# Designing a nanobody against an EthD family reductase

The nanobody covers a helical face of an EthD family reductase from *Arcobacter arenosus*, together with an adjoining loop and part of a strand. This surface mixes hydrophobic side chains with polar groups, including an aspartate.

Target sequence: MVRVSILYPNGEDIKFDMDYYLDTHIPMAGELIGDVLKGSNIDYGLANAIPGQEIPYVVMTHLTFESVEAFQEAFTPHADKIMNDLPNFTNSNPIIQISKVKI

Starting nanobody: EVQLVESGGGLVQAGGSLRLSCAASGRTDDIYSIGWFRQAPGKERTFVARIMLILGITYYADSVKGRFTISRDNAKNTVYLQMNSLKPEDTAIYYCAAKLLFSKTEEYDYWGQGTQVTVSS

Predicted structure:
């Protein structure tokens, strides 16, 4: 199992339309990727663990796949459609990390 | 603004190899994709290869699959096109182009000046 983490950095001028993300973007991406996606979690930033510090990410999305290859095969045909939708909900340039799930 | 500079073109015999470089400077943080295009004399510019920088996903024209490899040097804002098994029909001016993540156009936003590749038989 691998986890694809899409991390949207926070910042003074950062905007994120969570309603569009949840109601339009995520359903569109999920339909295109299909059953290869094994799990998803979406988090809206609440607080920095260090008091007085700004949150580093406004939104974090975590997607689970059986393998890196499964993710790449499912995402690659739709990458342009999914990524070109980003301006409709955010101006944050996401950081994407693929991790091995340990538990 | 983004500036793109191609290098690595030249004359090579059929079956040979060349490596093109595309160096990006300026506001590079917003670049979504860098691609290579080519234009033979009297022909329209055609797609060769591109890399989606955020995920490293690569796309190739059918005519170059298995022979050309696009890659990125993360440290230098540089994208490479490794061209192997070159054929005379690969002769063209090769341009690199960048598309910004938040651009609403389908066109590439910035273009380099081009580098000549000539493959002799």
């Amino acid at each position: 199992m691998v986890r694809v983490s899409i991390l949207y950095p926070n910042g003074e001028d950062i905007k994120f339309d969570m309603d569009y993300y949840l109601d339009t973007h995520i359903p569109m991406a999920g339909e295109l990727i299909g059953d290869v996606l094994k799990g998803s979690n979406i988090d809206y930033g609440l607080a920095n663990a260090i008091p007085g510090q700004e949150i580093p990410y406004v939104v974090m999305t975590h997607l689970t796949f059986e393998s890196v290859e499964a993710f790449q095969e499912a995402f690659t045909p739709h990458a342009d459609k999914i990524m070109n939708d980003l301006p409709n909900f955010t101006n944050s340039n996401p950081i994407i990390q693929i991790s091995k799930v340990k538990i | 603004e983004v500036q793109l500079v191609e290098s690595g073109g030249g004359l090579v015999q059929a079956g040979g190899s060349l490596r093109l470089s595309c160096a990006a400077s300026g506001r590079t943080d917003d670049i979504y994709s860098i691609g290579w295009f080519r234009q033979a004399p009297g022909k329209e510019r055609t797609f060769v290869a591109r890399i989606m920088l955020i995920l490293g996903i690569t796309y190739y024209a059918d005519s170059v699959k298995g022979r050309f490899t696009i890659s990125r040097d993360n440290a230098k804002n540089t994208v490479y096109l490794q061209m192997n098994s070159l054929k005379p029909e690969d002769t063209a001016i090769y341009y690199c182009a960048a598309k910004l993540l938040f651009s609403k156009t389908e066109e590439y936003d910035y273009w380099g000046q081009g580098t000549q590749v000539t493959v002799s038989s």

All structures and outcomes here are predictions from a model, unverified by experiment. Numbering runs sequentially along each chain, without an antibody scheme. Mutations are always in the binder, and each design builds on, and is compared with, the best design so far.

## The center and rim of the interface

Q: What does M52→I/F102→L do to the starting nanobody?

A: Predicted affinity rises sharply, making this the best design so far. M52 rested against target A79, whereas I52 only grazes A79 and D80. L102 trades target P87 for L86 and keeps N91, S92 and N93.

Binder Y32 gains hydrogen bonds to the backbone of target A79 and D80, and binder D30 replaces D29 in bonding to target N93. Binder I54 and L55 lose target P94 and F75, respectively. The new side chains may let the binder seat better, but neither earns the credit alone.

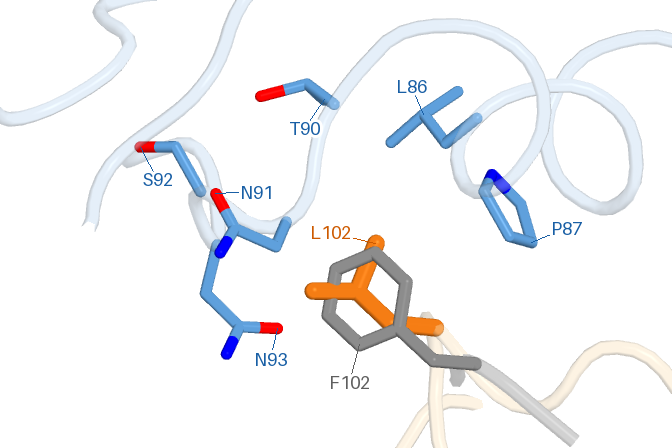
F102→L beside target L86, P87 and N91 to N93, with the old side chain gray, the new orange and the target blue. Here and below, any dashes link polar atoms that lie close in one sampled model; the text counts only contacts that most of the models share.

Q: How does T28→I/S33→D fare in CDR1?

A: It is predicted to destabilize the complex greatly, leaving no reliable binding arrangement. Neither original residue steadily touches the target, so contacts do not explain this.

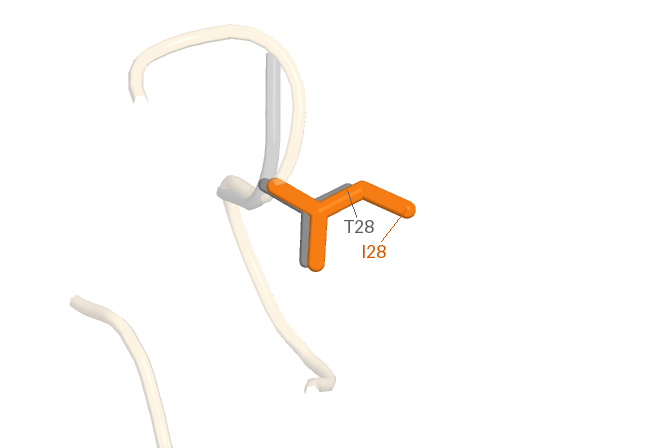
T28→I on the earlier pose, with no target residue close enough to draw.

Q: What about L101→T/E106→D in CDR3?

A: Predicted affinity hardly moves, and the pair is not kept. L101 lay against target M83, L86 and P94, which the smaller threonine only brushes, so that packing appears dispensable. D106 just reaches target N84.

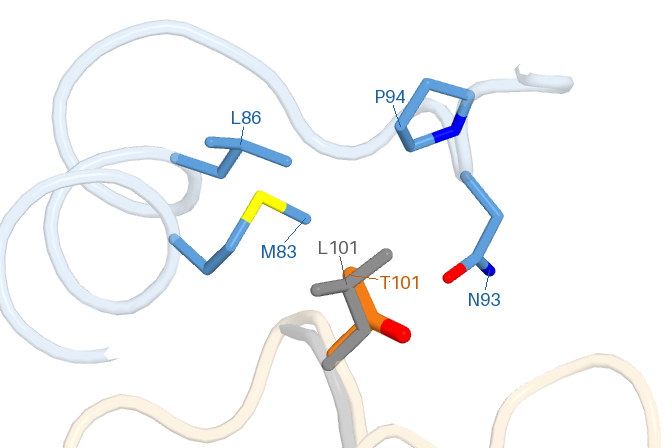
L101→T near target M83, L86, N93 and P94.

## The helical face and adjoining loop

Q: What follows from Y32→F/I57→D/L101→T?

A: The modelled interaction gets far weaker, and its geometry becomes uncertain. Phenylalanine lacks the hydroxyl that suits Y32 to bonding with target D80. Aspartate puts a charge where I57 met target F75 and T76. Either seems a likelier cause than the previously tolerated T101.

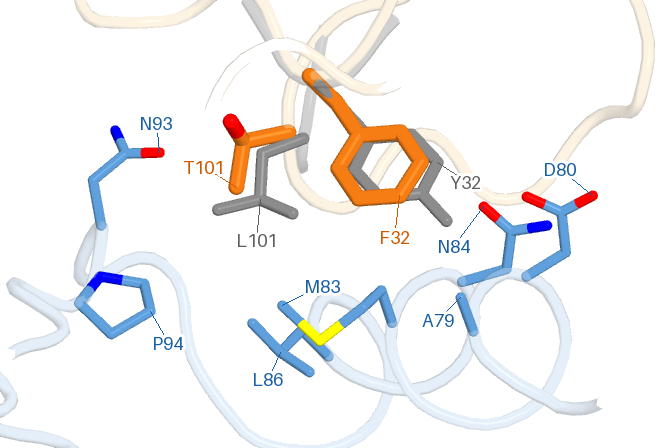
L101→T and Y32→F on the earlier pose, near target A79, D80, M83 and L86.

Q: How does I52→F/I57→M/L102→G compare?

A: It is computed to be highly unfavorable, with no dependable pose. Glycine removes the side chain lying along target L86 and N91 to N93. Phenylalanine may crowd target A79, and methionine may fit target F75 less well than isoleucine.

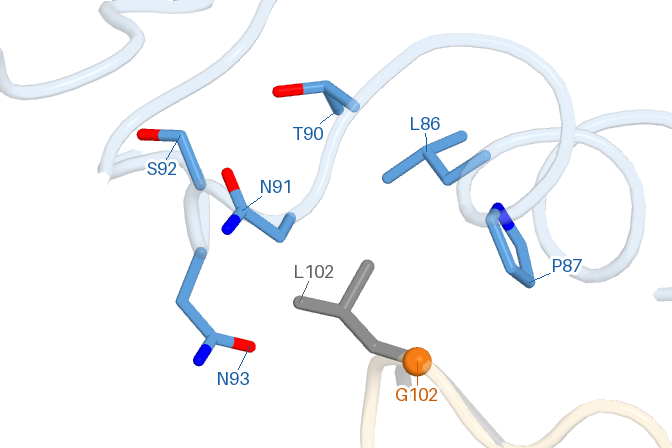
L102→G on the earlier pose, beside target L86 and N91 to N93.

Q: What happens with D30→E/I54→L/L55→I?

A: Predicted affinity falls steeply, and the model cannot place the binder with confidence. I54 contacted target M83 and I96, L55 met target F71 and Q72, and D30 bonded to target N93. Each mutation preserves chemical character, which suggests that shape or reach matters.

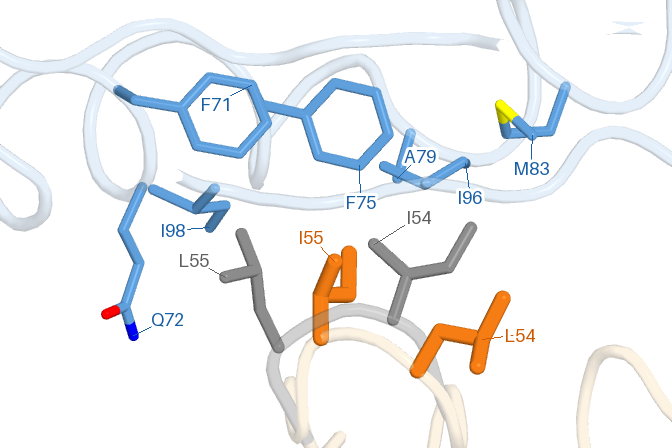
L55→I and I54→L on the earlier pose, near target F71, Q72, M83 and I96.

Q: And D30→P/R50→N/L101→W?

A: This design is predicted to be severely damaging, with no trustworthy pose. Neutral asparagine cannot replace the salt bridge from R50 to target D80. Proline also forfeits the hydrogen bond to target N93, and tryptophan may be too bulky beside target M83 and L86.

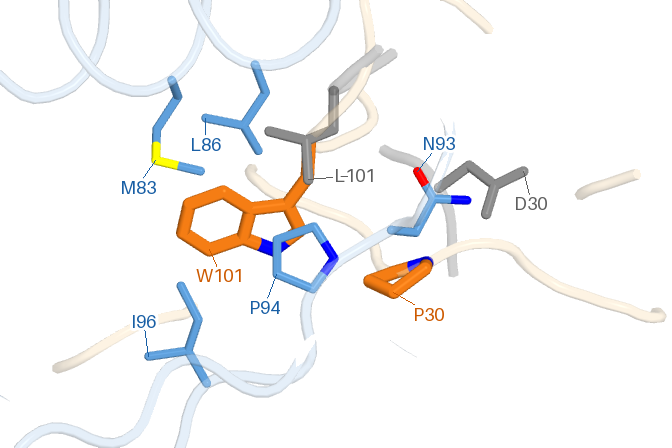
L101→W and D30→P near target M83, L86, N93 and P94.

Q: What does L55→A/Y59→R/L102→F bring?

A: The modelled interaction weakens greatly, and the placement is doubtful. Alanine probably falls short of target F71 and Q72, arginine replaces a tyrosine that bonded to the backbone of target T76, and the ring returns beside target L86. Their effects cannot be separated.

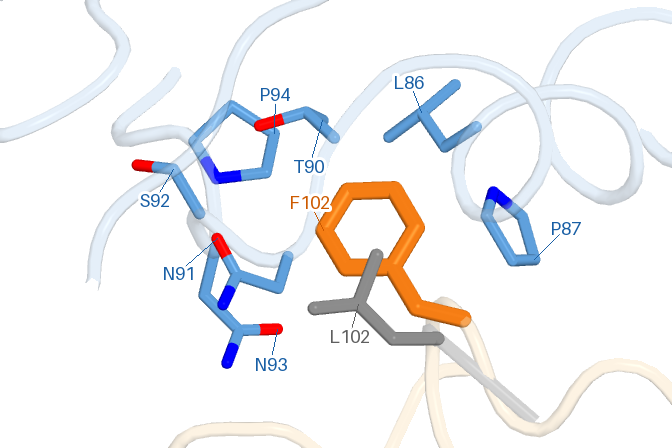
L102→F on the earlier pose, beside target L86, P87 and N91 to N93.

Q: What is the effect of K99→W alone?

A: Predicted affinity drops a long way, with no clear binding mode. K99 only skimmed target N84, so lost contact explains little. The large indole may clash or reshape CDR3.

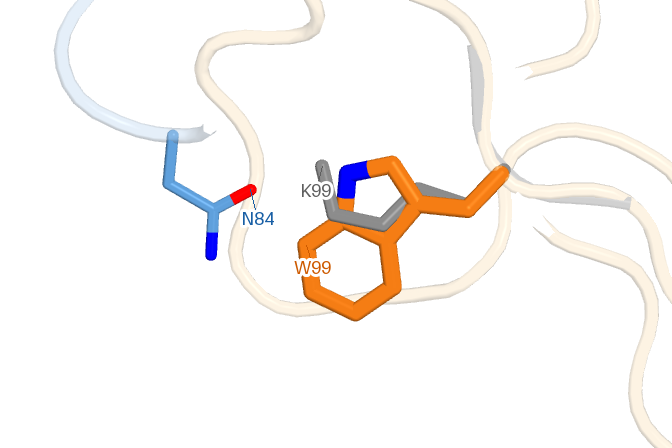
K99→W on the earlier pose, near target N84.

## The hydrophobic patch and its surroundings

Q: How does L55→M/Y59→S/L102→R perform?

A: It is computed to be strongly unfavorable, and no pose is convincing. Methionine changes the shape presented to target F71, serine probably cannot reach target T76, and arginine brings a charge beside hydrophobic target L86. Any could contribute.

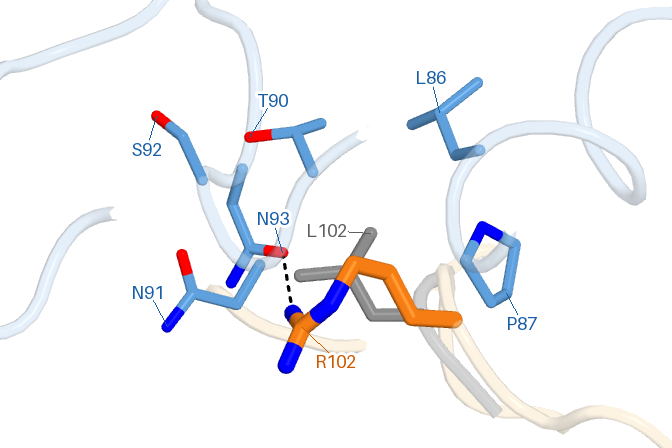
L102→R beside target L86, P87 and N91 to N93.

Q: What comes of I54→M/L55→V?

A: The modelled interaction becomes much weaker, without a reliable geometry. The original pair covered target M83, I96, F71 and Q72. Both replacements are hydrophobic too, so greasiness alone seems insufficient.

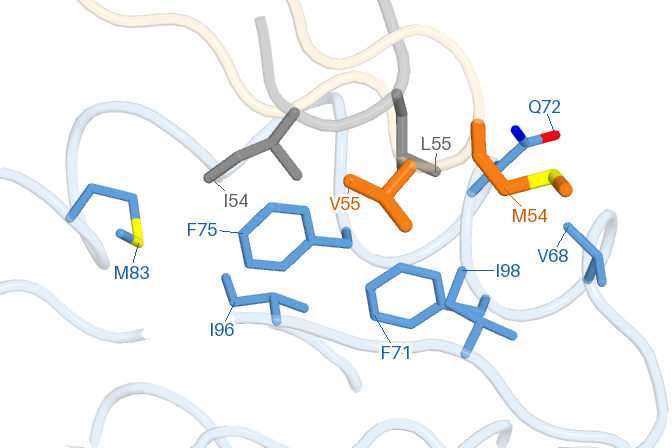
L55→V and I54→M near target F71, Q72, M83 and I96.

Q: What does S33→D do by itself?

A: It is predicted to be tolerated, without a gain, and is set aside. Neither side chain makes steady target contact, though binder L55 regains target F75.

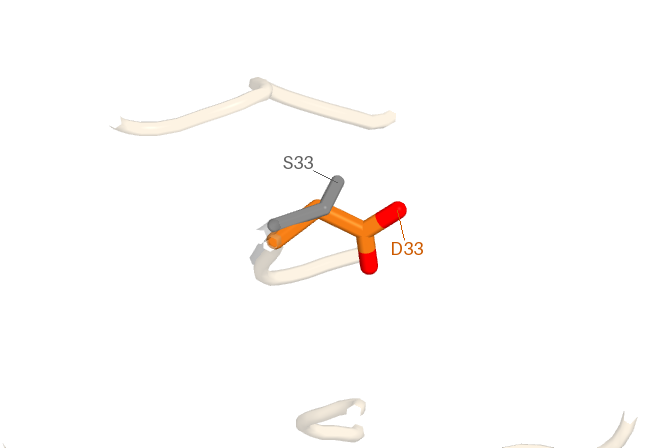
S33→D, with no target residue close enough to draw.

Q: Where does I52→M/L55→I/L102→Y lead?

A: Predicted affinity falls heavily, and the pose is uncertain. The design restores methionine near target A79, alters the branching beside target F71 and puts a ring beside target L86. It may undo the fit gained earlier.

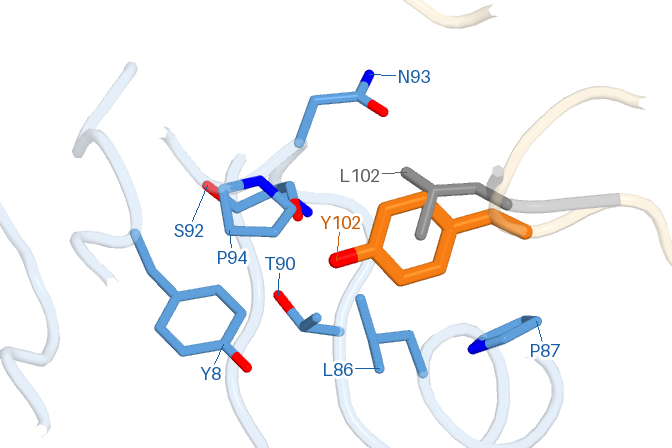
L102→Y on the earlier pose, near target L86, P87, S92 and N93.

Q: What about combining T28→I/S33→D/L101→T?

A: The combination is predicted to stabilize the complex and becomes the best design so far. I28 and D33 make no steady target contact, while T101 loosens the packing against target M83, L86 and P94. Contacts explain neither the gain nor the contrast with T28→I/S33→D alone, so the mutations may depend on one another.

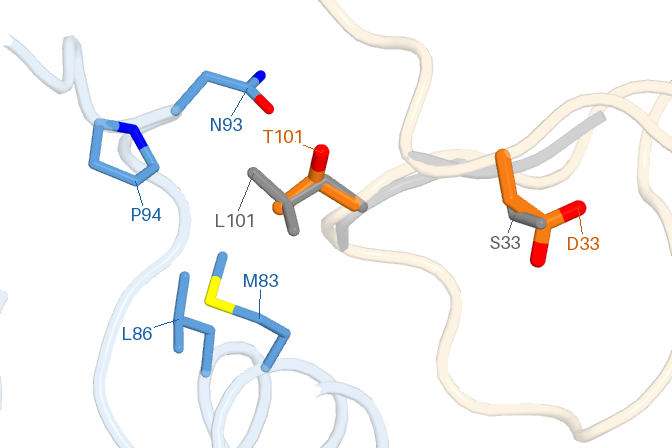
L101→T and S33→D, with target M83, L86, N93 and P94.

Q: On this new background, what does L55→I do?

A: It is predicted to be very damaging. Leucine met target F71 and Q72, whereas isoleucine meets F71, F75 and I96. Binder Y59 gains packing with target T76, but binder Y32 loses its bonds to the backbone of target A79 and D80, and binder L102 loses target L86. Branching nearer the backbone may shift the whole nanobody, and it could have contributed to both earlier setbacks containing I55.

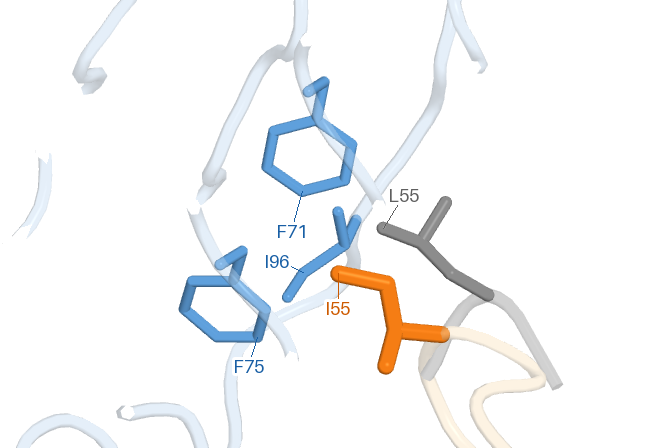
L55→I near target F71, F75 and I96, with the old binder laid onto the new pose.

Q: How does L55→I/L102→F turn out?

A: Again, the modelled interaction is far weaker. I55 makes the same shifted contacts, and F102 adds target P87. Binder D29 and T101 bond to target N93 in place of binder D30, but Y32 again loses its bonds to the target backbone. The ring evidently does not compensate for I55.

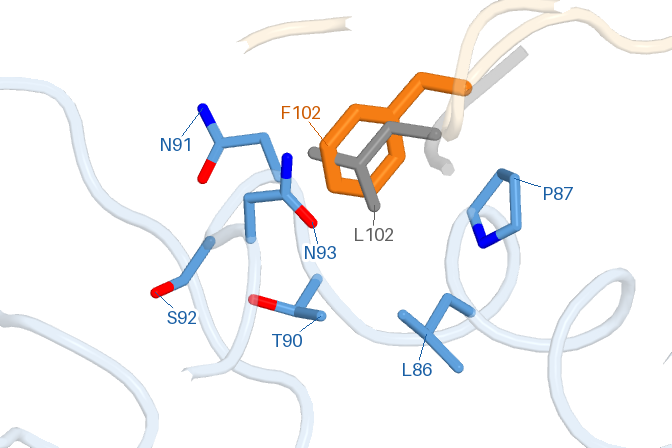
L102→F beside target L86, P87 and N91 to N93.

## Around target D80 and N93

Q: What results from D30→T/R50→Y?

A: Predicted affinity plunges, and the binder has no secure placement. D30 bonded to target N93, and R50 paired with target D80. Tyrosine cannot form that salt bridge, a plausible cause.

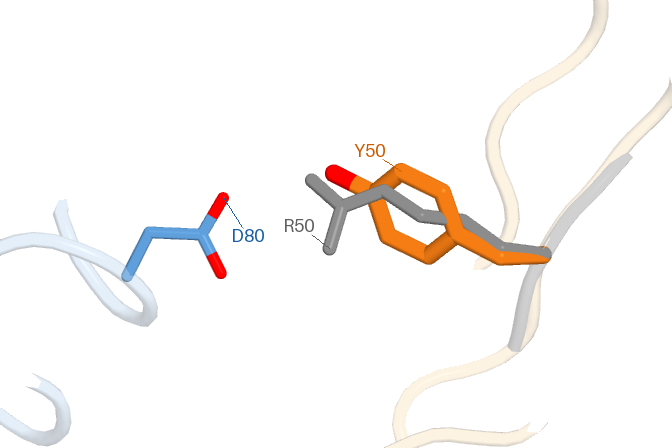
R50→Y on the earlier pose, near target D80.

Q: What does D30→N change?

A: The computed effect is about neutral, and the mutation is not adopted. Asparagine keeps the hydrogen bond to target N93 and also rests against it, so the negative charge seems unnecessary.

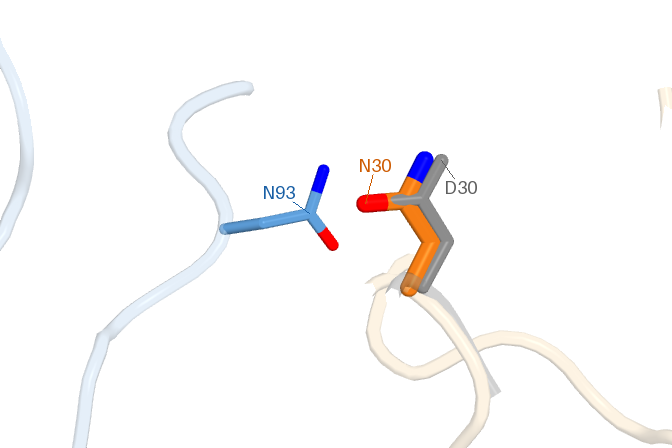
D30→N beside target N93.

Q: And D30→T on its own?

A: It is predicted to be advantageous and is kept. Threonine gives up the hydrogen bond and simply nestles against target N93. Since asparagine also touched N93 without a gain, threonine's compact, branched shape may be what helps. This result also points to R50→Y as the main problem when the two were paired.

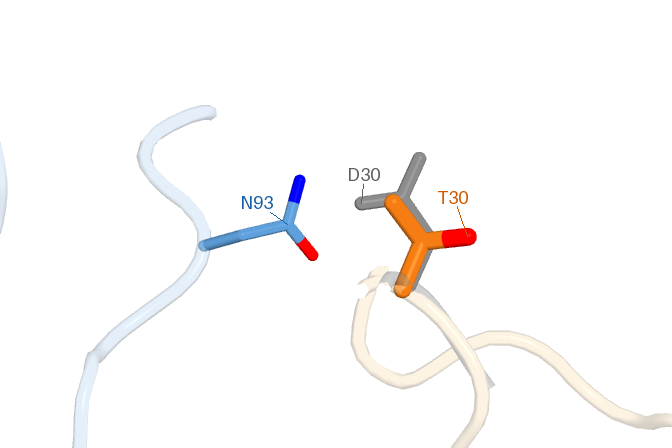
D30→T beside target N93.

## What this target wants

The best design overall carries T28→I/D30→T/S33→D/M52→I/L101→T/F102→L. Its predicted affinity is far above the starting design's, and its interface is modelled with confidence.

Final nanobody: EVQLVESGGGLVQAGGSLRLSCAASGRIDTIYDIGWFRQAPGKERTFVARIILILGITYYADSVKGRFTISRDNAKNTVYLQMNSLKPEDTAIYYCAAKLTLSKTEEYDYWGQGTQVTVSS

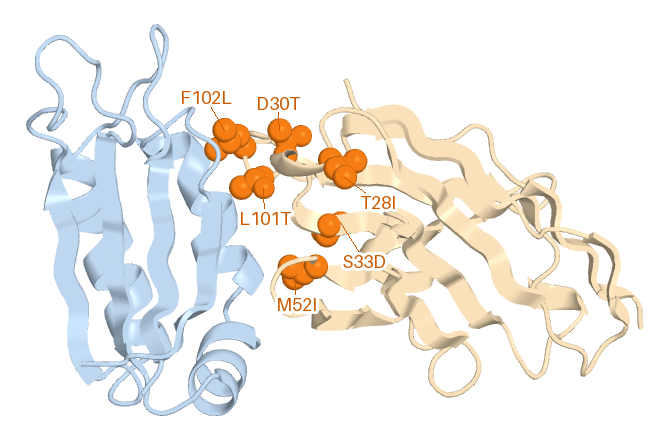
The final complex, with the target pale blue, the binder pale orange and side chains that differ from the start as orange spheres.

The predictions favor a polar anchor at target D80, with a salt bridge from binder R50 and hydrogen bonding from Y32, which also engages the backbone of target A79 and D80.

Beside it, they favor aliphatic side chains: binder I54 against target F75, M83 and I96, L55 against F71 and Q72, and I57 against F75 and T76. Along the target loop, they favor binder L102 against L86 and N91 to N93, and T30 against N93. Apart from L55 and T30, these preferences rest on contacts and combined mutations. Binder I52 is best kept with L102, and I28, D33 and T101 as a set.

The predictions argue against isoleucine at binder position 55, tryptophan at 99 and losing the arginine at 50. Extra contacts are not expected to help if they cost Y32 its hold on the target backbone.